Biochemist: The target is an HTH LytTR-type domain-containing protein from Ignavibacteria.

Its sequence: MTDLKRPEKAEILKHISDQIVSLNKYLFVKVDFSTVKVSIDEIKYIEGLKDYIKIYANEKFLITKSTIKHAESRLPVELFARVHKSYIISIDKIEYNHIFIRQKKIPIGMQFRDSFYEKINHLRL

The starting minibinder: MMTVEQVKAKVAASKGKGYRFNLTNDGSREAVIIRQLKTGAYEFILKDADDKEVNRVPVPAANLDDNIAIVLKYAAILRQ

Predicted starting complex, target first:
Amino acid sequence: MTDLKRPEKAEILKHISDQIVSLNKYLFVKVDFSTVKVSIDEIKYIEGLKDYIKIYANEKFLITKSTIKHAESRLPVELFARVHKSYIISIDKIEYNHIFIRQKKIPIGMQFRDSFYEKINHLRL
Amino acid sequence: MMTVEQVKAKVAASKGKGYRFNLTNDGSREAVIIRQLKTGAYEFILKDADDKEVNRVPVPAANLDDNIAIVLKYAAILRQ
Repeated sequence: MTDLKRPEKAEILKHISDQIVSLNKYLFVKVDFSTVKVSIDEIKYIEGLKDYIKIYANEKFLITKSTIKHAESRLPVELFARVHKSYIISIDKIEYNHIFIRQKKIPIGMQFRDSFYEKINHLRL
Repeated sequence: MMTVEQVKAKVAASKGKGYRFNLTNDGSREAVIIRQLKTGAYEFILKDADDKEVNRVPVPAANLDDNIAIVLKYAAILRQ
């Protein structure tokens, strides 16, 4: 039985915090018969194509069998926005006013416009 | 010690208000509050011995089980 003092408990609490933060830095993506670890801070946008999604990270993309809705549920809501039925974008990777990511012009669907702008205003302040 | 599934049930029963999981069994107030957001994602709020919030960490829904397991692992250490 351990009789931990206040500083030792505080250090363990910090360790819990750091491990939770670290665990949520990555998305694990099934690509063919392999699992690929993708850093969430490297994801620029995700494109939906019927039964598949393309995850654009760095200068490459990964294709996995999933839906855009499922991908949306796996991403931190403060860092990503659903802007179209077929697109999720990384907010901090927008080069201009949400129009360009990796020099690609990504459309914003009308039904996603209000929620996207609300999210941007919340995160900027 | 509660299981991951028991913790998930408590979080769901809290209906977004959050379930407080105490990290110790000695009356000390270190805790993790786990709540589901309207987006479906989760939030882990860490409390110190004075019940002061020291961090607030977003957790995607798919990662819930693994993050609860971390909390339970360290609670077991703190309770020994």

All structures and binding effects here are inferred by computation, not measured.

What happens when the binder takes N63T, I70F and Y74Q?

Structural biologist: That step is predicted to be damaging. Originally, N63 hydrogen-bonds to target N24, while I70 and Y74 cover target I12, H15, I16, Q19 and L23. The variant cannot be placed reliably, so its contacts are unknown.

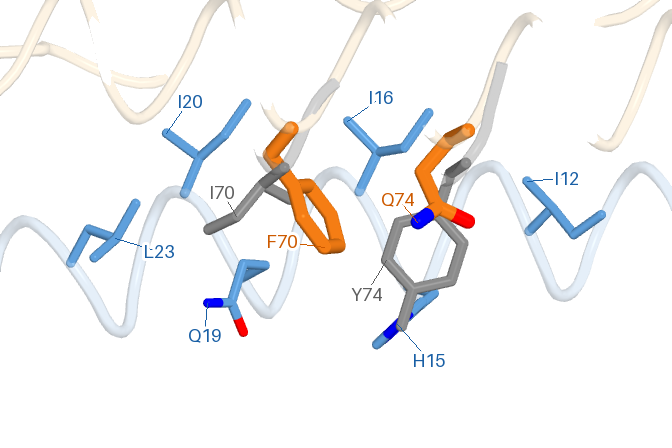
Y74Q and I70F near target I16, Q19 and L23, with old side chains gray, new ones orange and target residues blue. Throughout, dashed lines are the polar contacts of just the one model drawn; the description keeps to bonds found in a majority of the models.

Biochemist: And L46F with Y74N?

Structural biologist: The pair is predicted to be tolerated, with no real gain, so it is not kept. F46 adds target I20, while N74 loses target I12 and H15 but retains I16 and a hydrogen bond to Q19. These changes may offset each other.

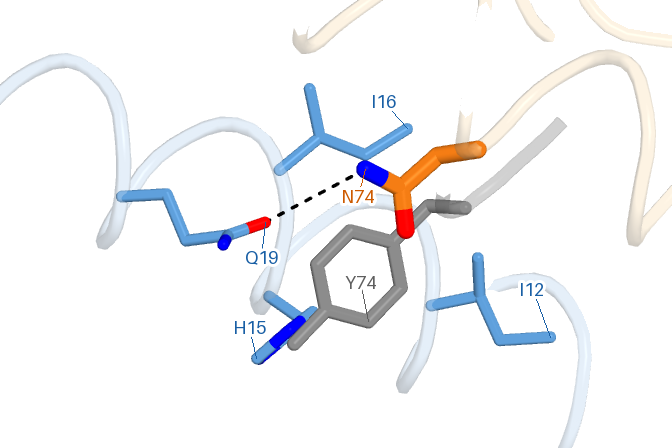
Y74N beside target I12, H15, I16 and Q19.

Biochemist: What about D26P and D48N?

Structural biologist: They are predicted to be damaging. D26 forms a salt bridge with target K9, which proline cannot do, and D48 only grazes target L13. Lost charge is a plausible cause, though the variant's placement is uncertain.

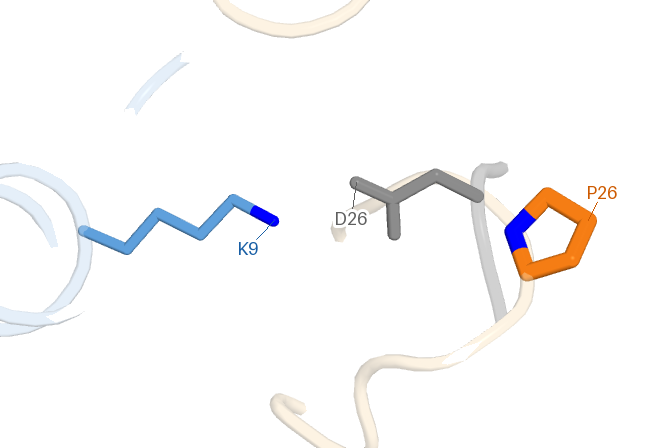
D26P near target K9, overlaid on the earlier design's pose.

Biochemist: How do V54L, D66G and N67D fare?

Structural biologist: Severely damaging, the prediction says. V54 rests on target L13, D66 brushes target L23, and N67 hydrogen-bonds to target N24. No dependable complex emerges, but glycine might loosen the binder's second helix.

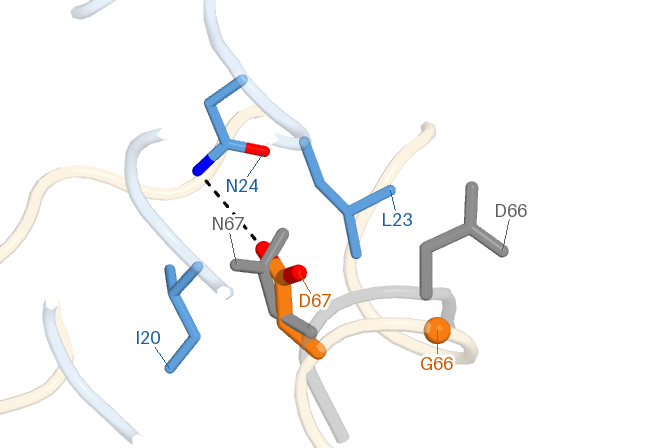
N67D and D66G near target I20, L23 and N24.

Biochemist: And T39S, N55S and P58S?

Structural biologist: This step is predicted to be neutral, so the starting design stays. Position 39 remains marginal, and S55 preserves the hydrogen bond to target S17. S58 gains hydrogen bonds to target E78 and the V77 backbone, without evident net benefit.

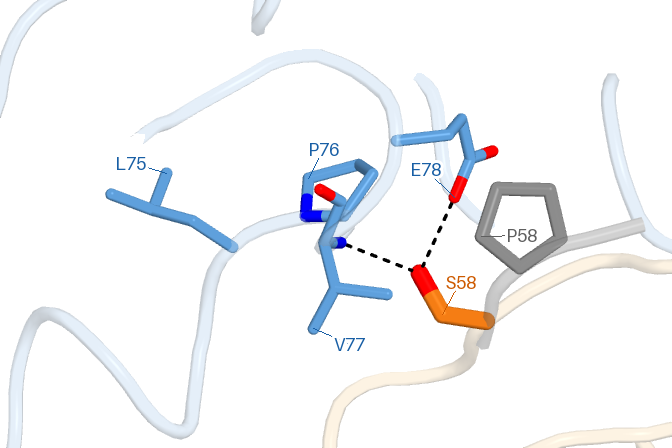
P58S beside target V77 and E78.

Biochemist: What do A62G and N63F do?

Structural biologist: They are predicted to be advantageous, and both enter the best design so far. Where A62 simply leans on target R74, G62 makes backbone hydrogen bonds with target S73 and R74. F63 trades a hydrogen bond to target N24 for packing against target L27 and R74, and binder D66 gains a salt bridge to that arginine. Glycine may let the loop approach while the ring covers nonpolar surface, but neither mutation is tested alone.

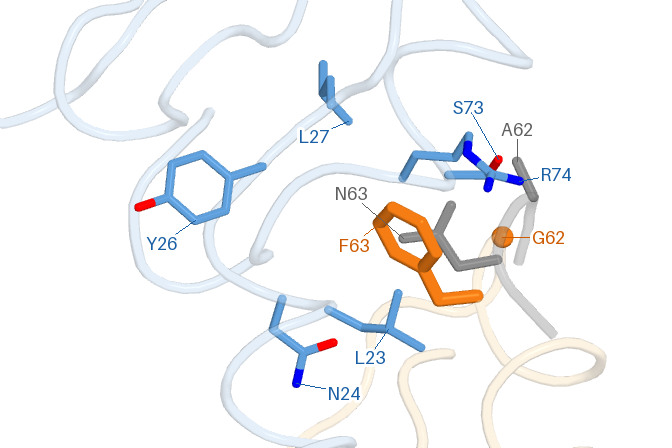
N63F and A62G near target L27, S73 and R74.

Biochemist: On that background, what about F44Y and A61N?

Structural biologist: Together they are predicted to be damaging. Either ring at 44 meets target I20, but N61 loses alanine's backbone hydrogen bond to target S73, and binder G62 loses its bond to target R74. The loop seems to fit less well.

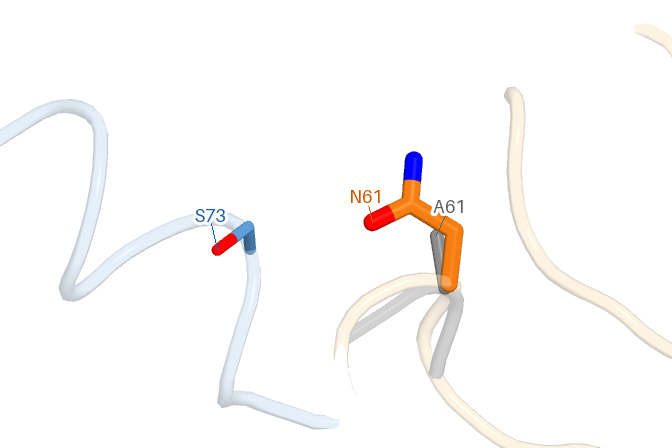
A61N beside target S73.

Biochemist: And L46S with Y74Q?

Structural biologist: This combination is predicted to be damaging. L46 lies against target L13, I16 and S17, whereas serine hardly reaches that surface. Q74 keeps target I12 and I16 but loses H15 and Q19. Thinner coverage of the target helix may be responsible.

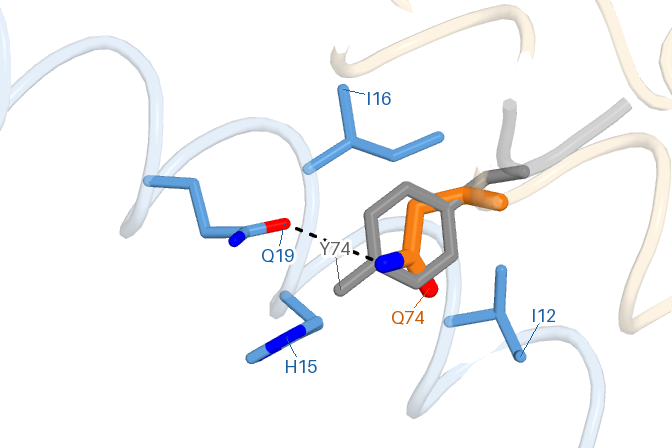
Y74Q near target I12, H15, I16 and Q19.

Biochemist: What comes of D66Y and L78Y?

Structural biologist: They are predicted to be strongly damaging. Y66 exchanges the salt bridge with target R74 for contact with target L23. Y78 retains leucine's contacts with target K9 and I12, adding a hydrogen bond to the K9 backbone. Binder D50 also loses its salt bridge to target R6, so lost charge pairs may outweigh the gains.

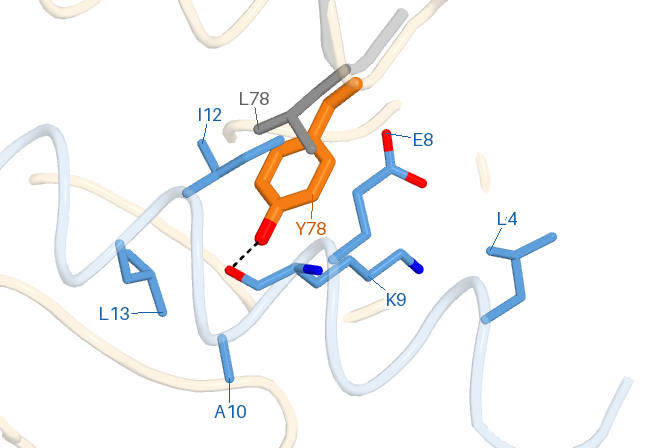
L78Y beside target K9 and I12.

Biochemist: How about T24D, G62A and Y74N?

Structural biologist: That set is predicted to be very damaging. D24 turns a faint contact with target K9 into a salt bridge, but binder positions 61 and 62 lose their backbone hydrogen bonds, F63 leaves target L27, and N74 leaves target H15. Since Y74N is tolerated alongside L46F, the disturbed loop is a reasonable suspect.

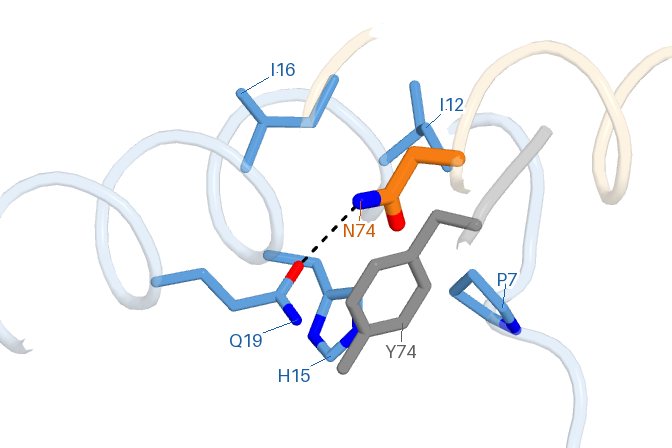
Y74N near target I12, I16 and Q19.

Biochemist: And P60H with L78Y?

Structural biologist: The predicted effect is severely damaging. P60 nestles against target R74 and L75, and L78 against target K9 and I12. Larger rings may fit poorly, but there is no trustworthy pose to show it.

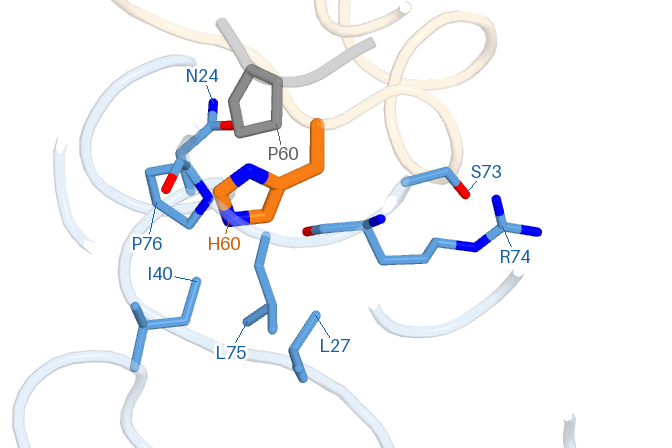
P60H beside target R74 and L75.

Biochemist: What if P60H comes with A41F and V59L?

Structural biologist: That is also predicted to be severely damaging. A41 contacts target V77, and V59 skims target I20 and N24. The new contacts are unresolved. Both steps containing P60H fare badly, hinting that proline's rigidity supports this loop.

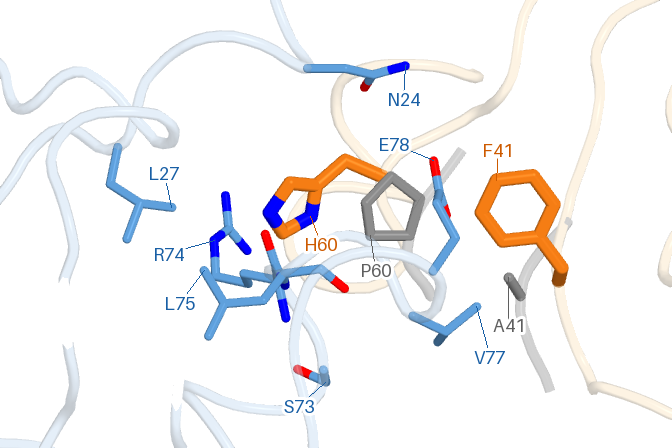
P60H and A41F near target R74, L75 and V77, overlaid on the earlier design's pose.

Biochemist: What about E30L, G62A and Y74N?

Structural biologist: They are predicted to be strongly damaging. L30 adds target L13 to its K9 contact, while N74 gives up target I12 and H15. A62 again lacks glycine's backbone hydrogen bonds, and binder F63 and D66 lose target R74. This too suggests a preference for glycine, without isolating it.

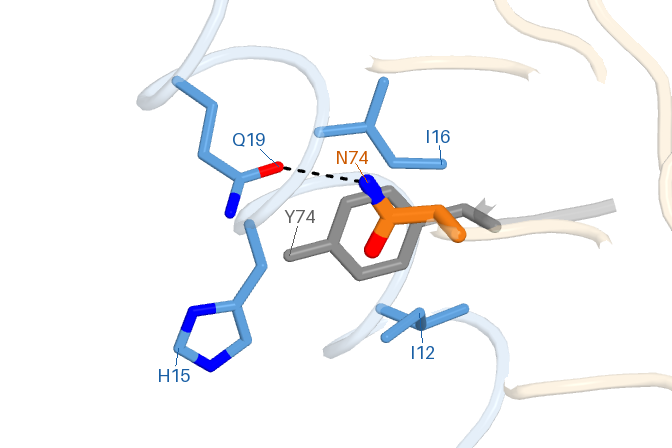
Y74N with target I12, H15, I16 and Q19.

Biochemist: And L46V, N55Y and N67R?

Structural biologist: This step is predicted to be highly advantageous, and all three join the best design so far. V46 keeps only target L13. Y55 replaces a hydrogen bond to target S17 with packing across L13, K14 and S17. R67 retains target I20, adds L23 and hydrogen-bonds to N24. A broad ring and a long, polar-tipped side chain plausibly cover the target helix better, although the credit cannot be divided.

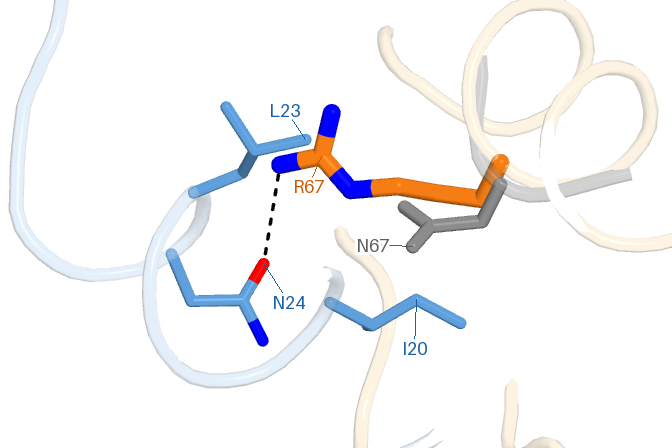
N67R beside target I20, L23 and N24.

Biochemist: From there, what do E30L, Y55N and F63N do?

Structural biologist: They are predicted to be damaging. L30 adds target K9 to its L13 contact, but both aromatic positions exchange packing for hydrogen bonds, N55 to target S17 and N63 to target R74. Those bonds apparently do not make up for the rings.

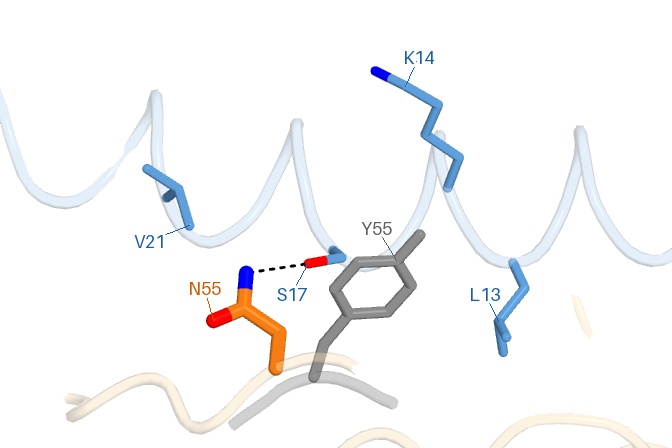
Y55N near target L13, K14 and S17.

Biochemist: And L23K with L78A?

Structural biologist: The pair is predicted to be very damaging. Binder L23 touches target I16, and L78 touches target K9 and I12. Adding charge and trimming a side chain could spoil this largely nonpolar patch, though the variant has no reliable placement.

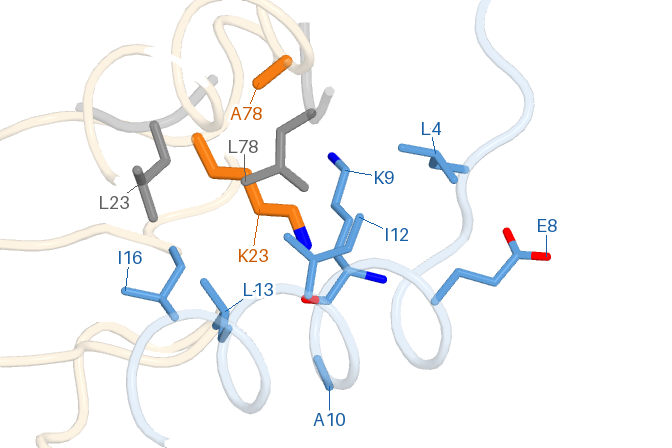
L78A and L23K near target K9, I12 and I16, overlaid on the earlier design's pose.

Biochemist: Which design is best overall?

Structural biologist: The one carrying L46V, N55Y, A62G, N63F and N67R. It is predicted to be far better than the start, with a confidently modelled interface.

Its sequence: MMTVEQVKAKVAASKGKGYRFNLTNDGSREAVIIRQLKTGAYEFIVKDADDKEVYRVPVPAGFLDDRIAIVLKYAAILRQ

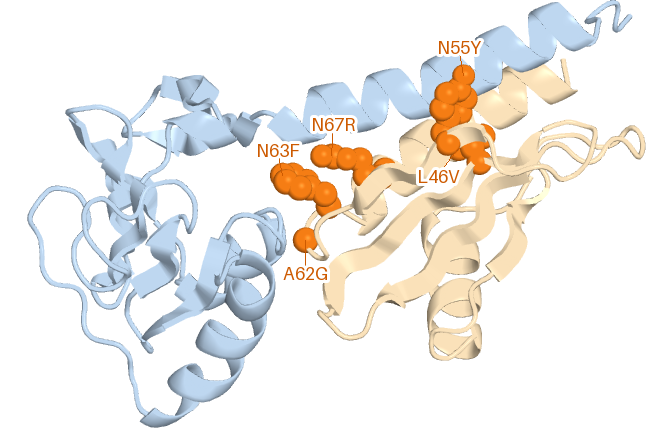
The whole final complex, with the target pale blue, the binder pale orange and side chains that differ from the start as orange spheres.

Biochemist: So what does this target want from a binder?

Structural biologist: The predictions favor broad, mostly nonpolar coverage of the target helix from I12 to N24. The binder supplies it through aliphatic L23, V46, V57, I70 and L78, aromatic F44, Y55 and Y74, and the long R67. Positions 46 and 74 allow some variation, depending on the accompanying mutations.

At target L27, S73 and R74, they favor a binder loop of P60, A61, G62 and F63, combining backbone hydrogen bonds with aromatic packing. Acidic binder residues D26 and D50 pair with target K9 and R6.

They disfavor combinations that enlarge binder positions 60 to 62, return 55 and 63 to asparagine, replace the leucines at 23 or 78, or put proline at 26, serine at 46, or glycine or tyrosine at 66. Every step changes several residues, so these preferences are inferences. An extra hydrogen bond or salt bridge does not ensure better predicted binding, especially when existing contacts are lost.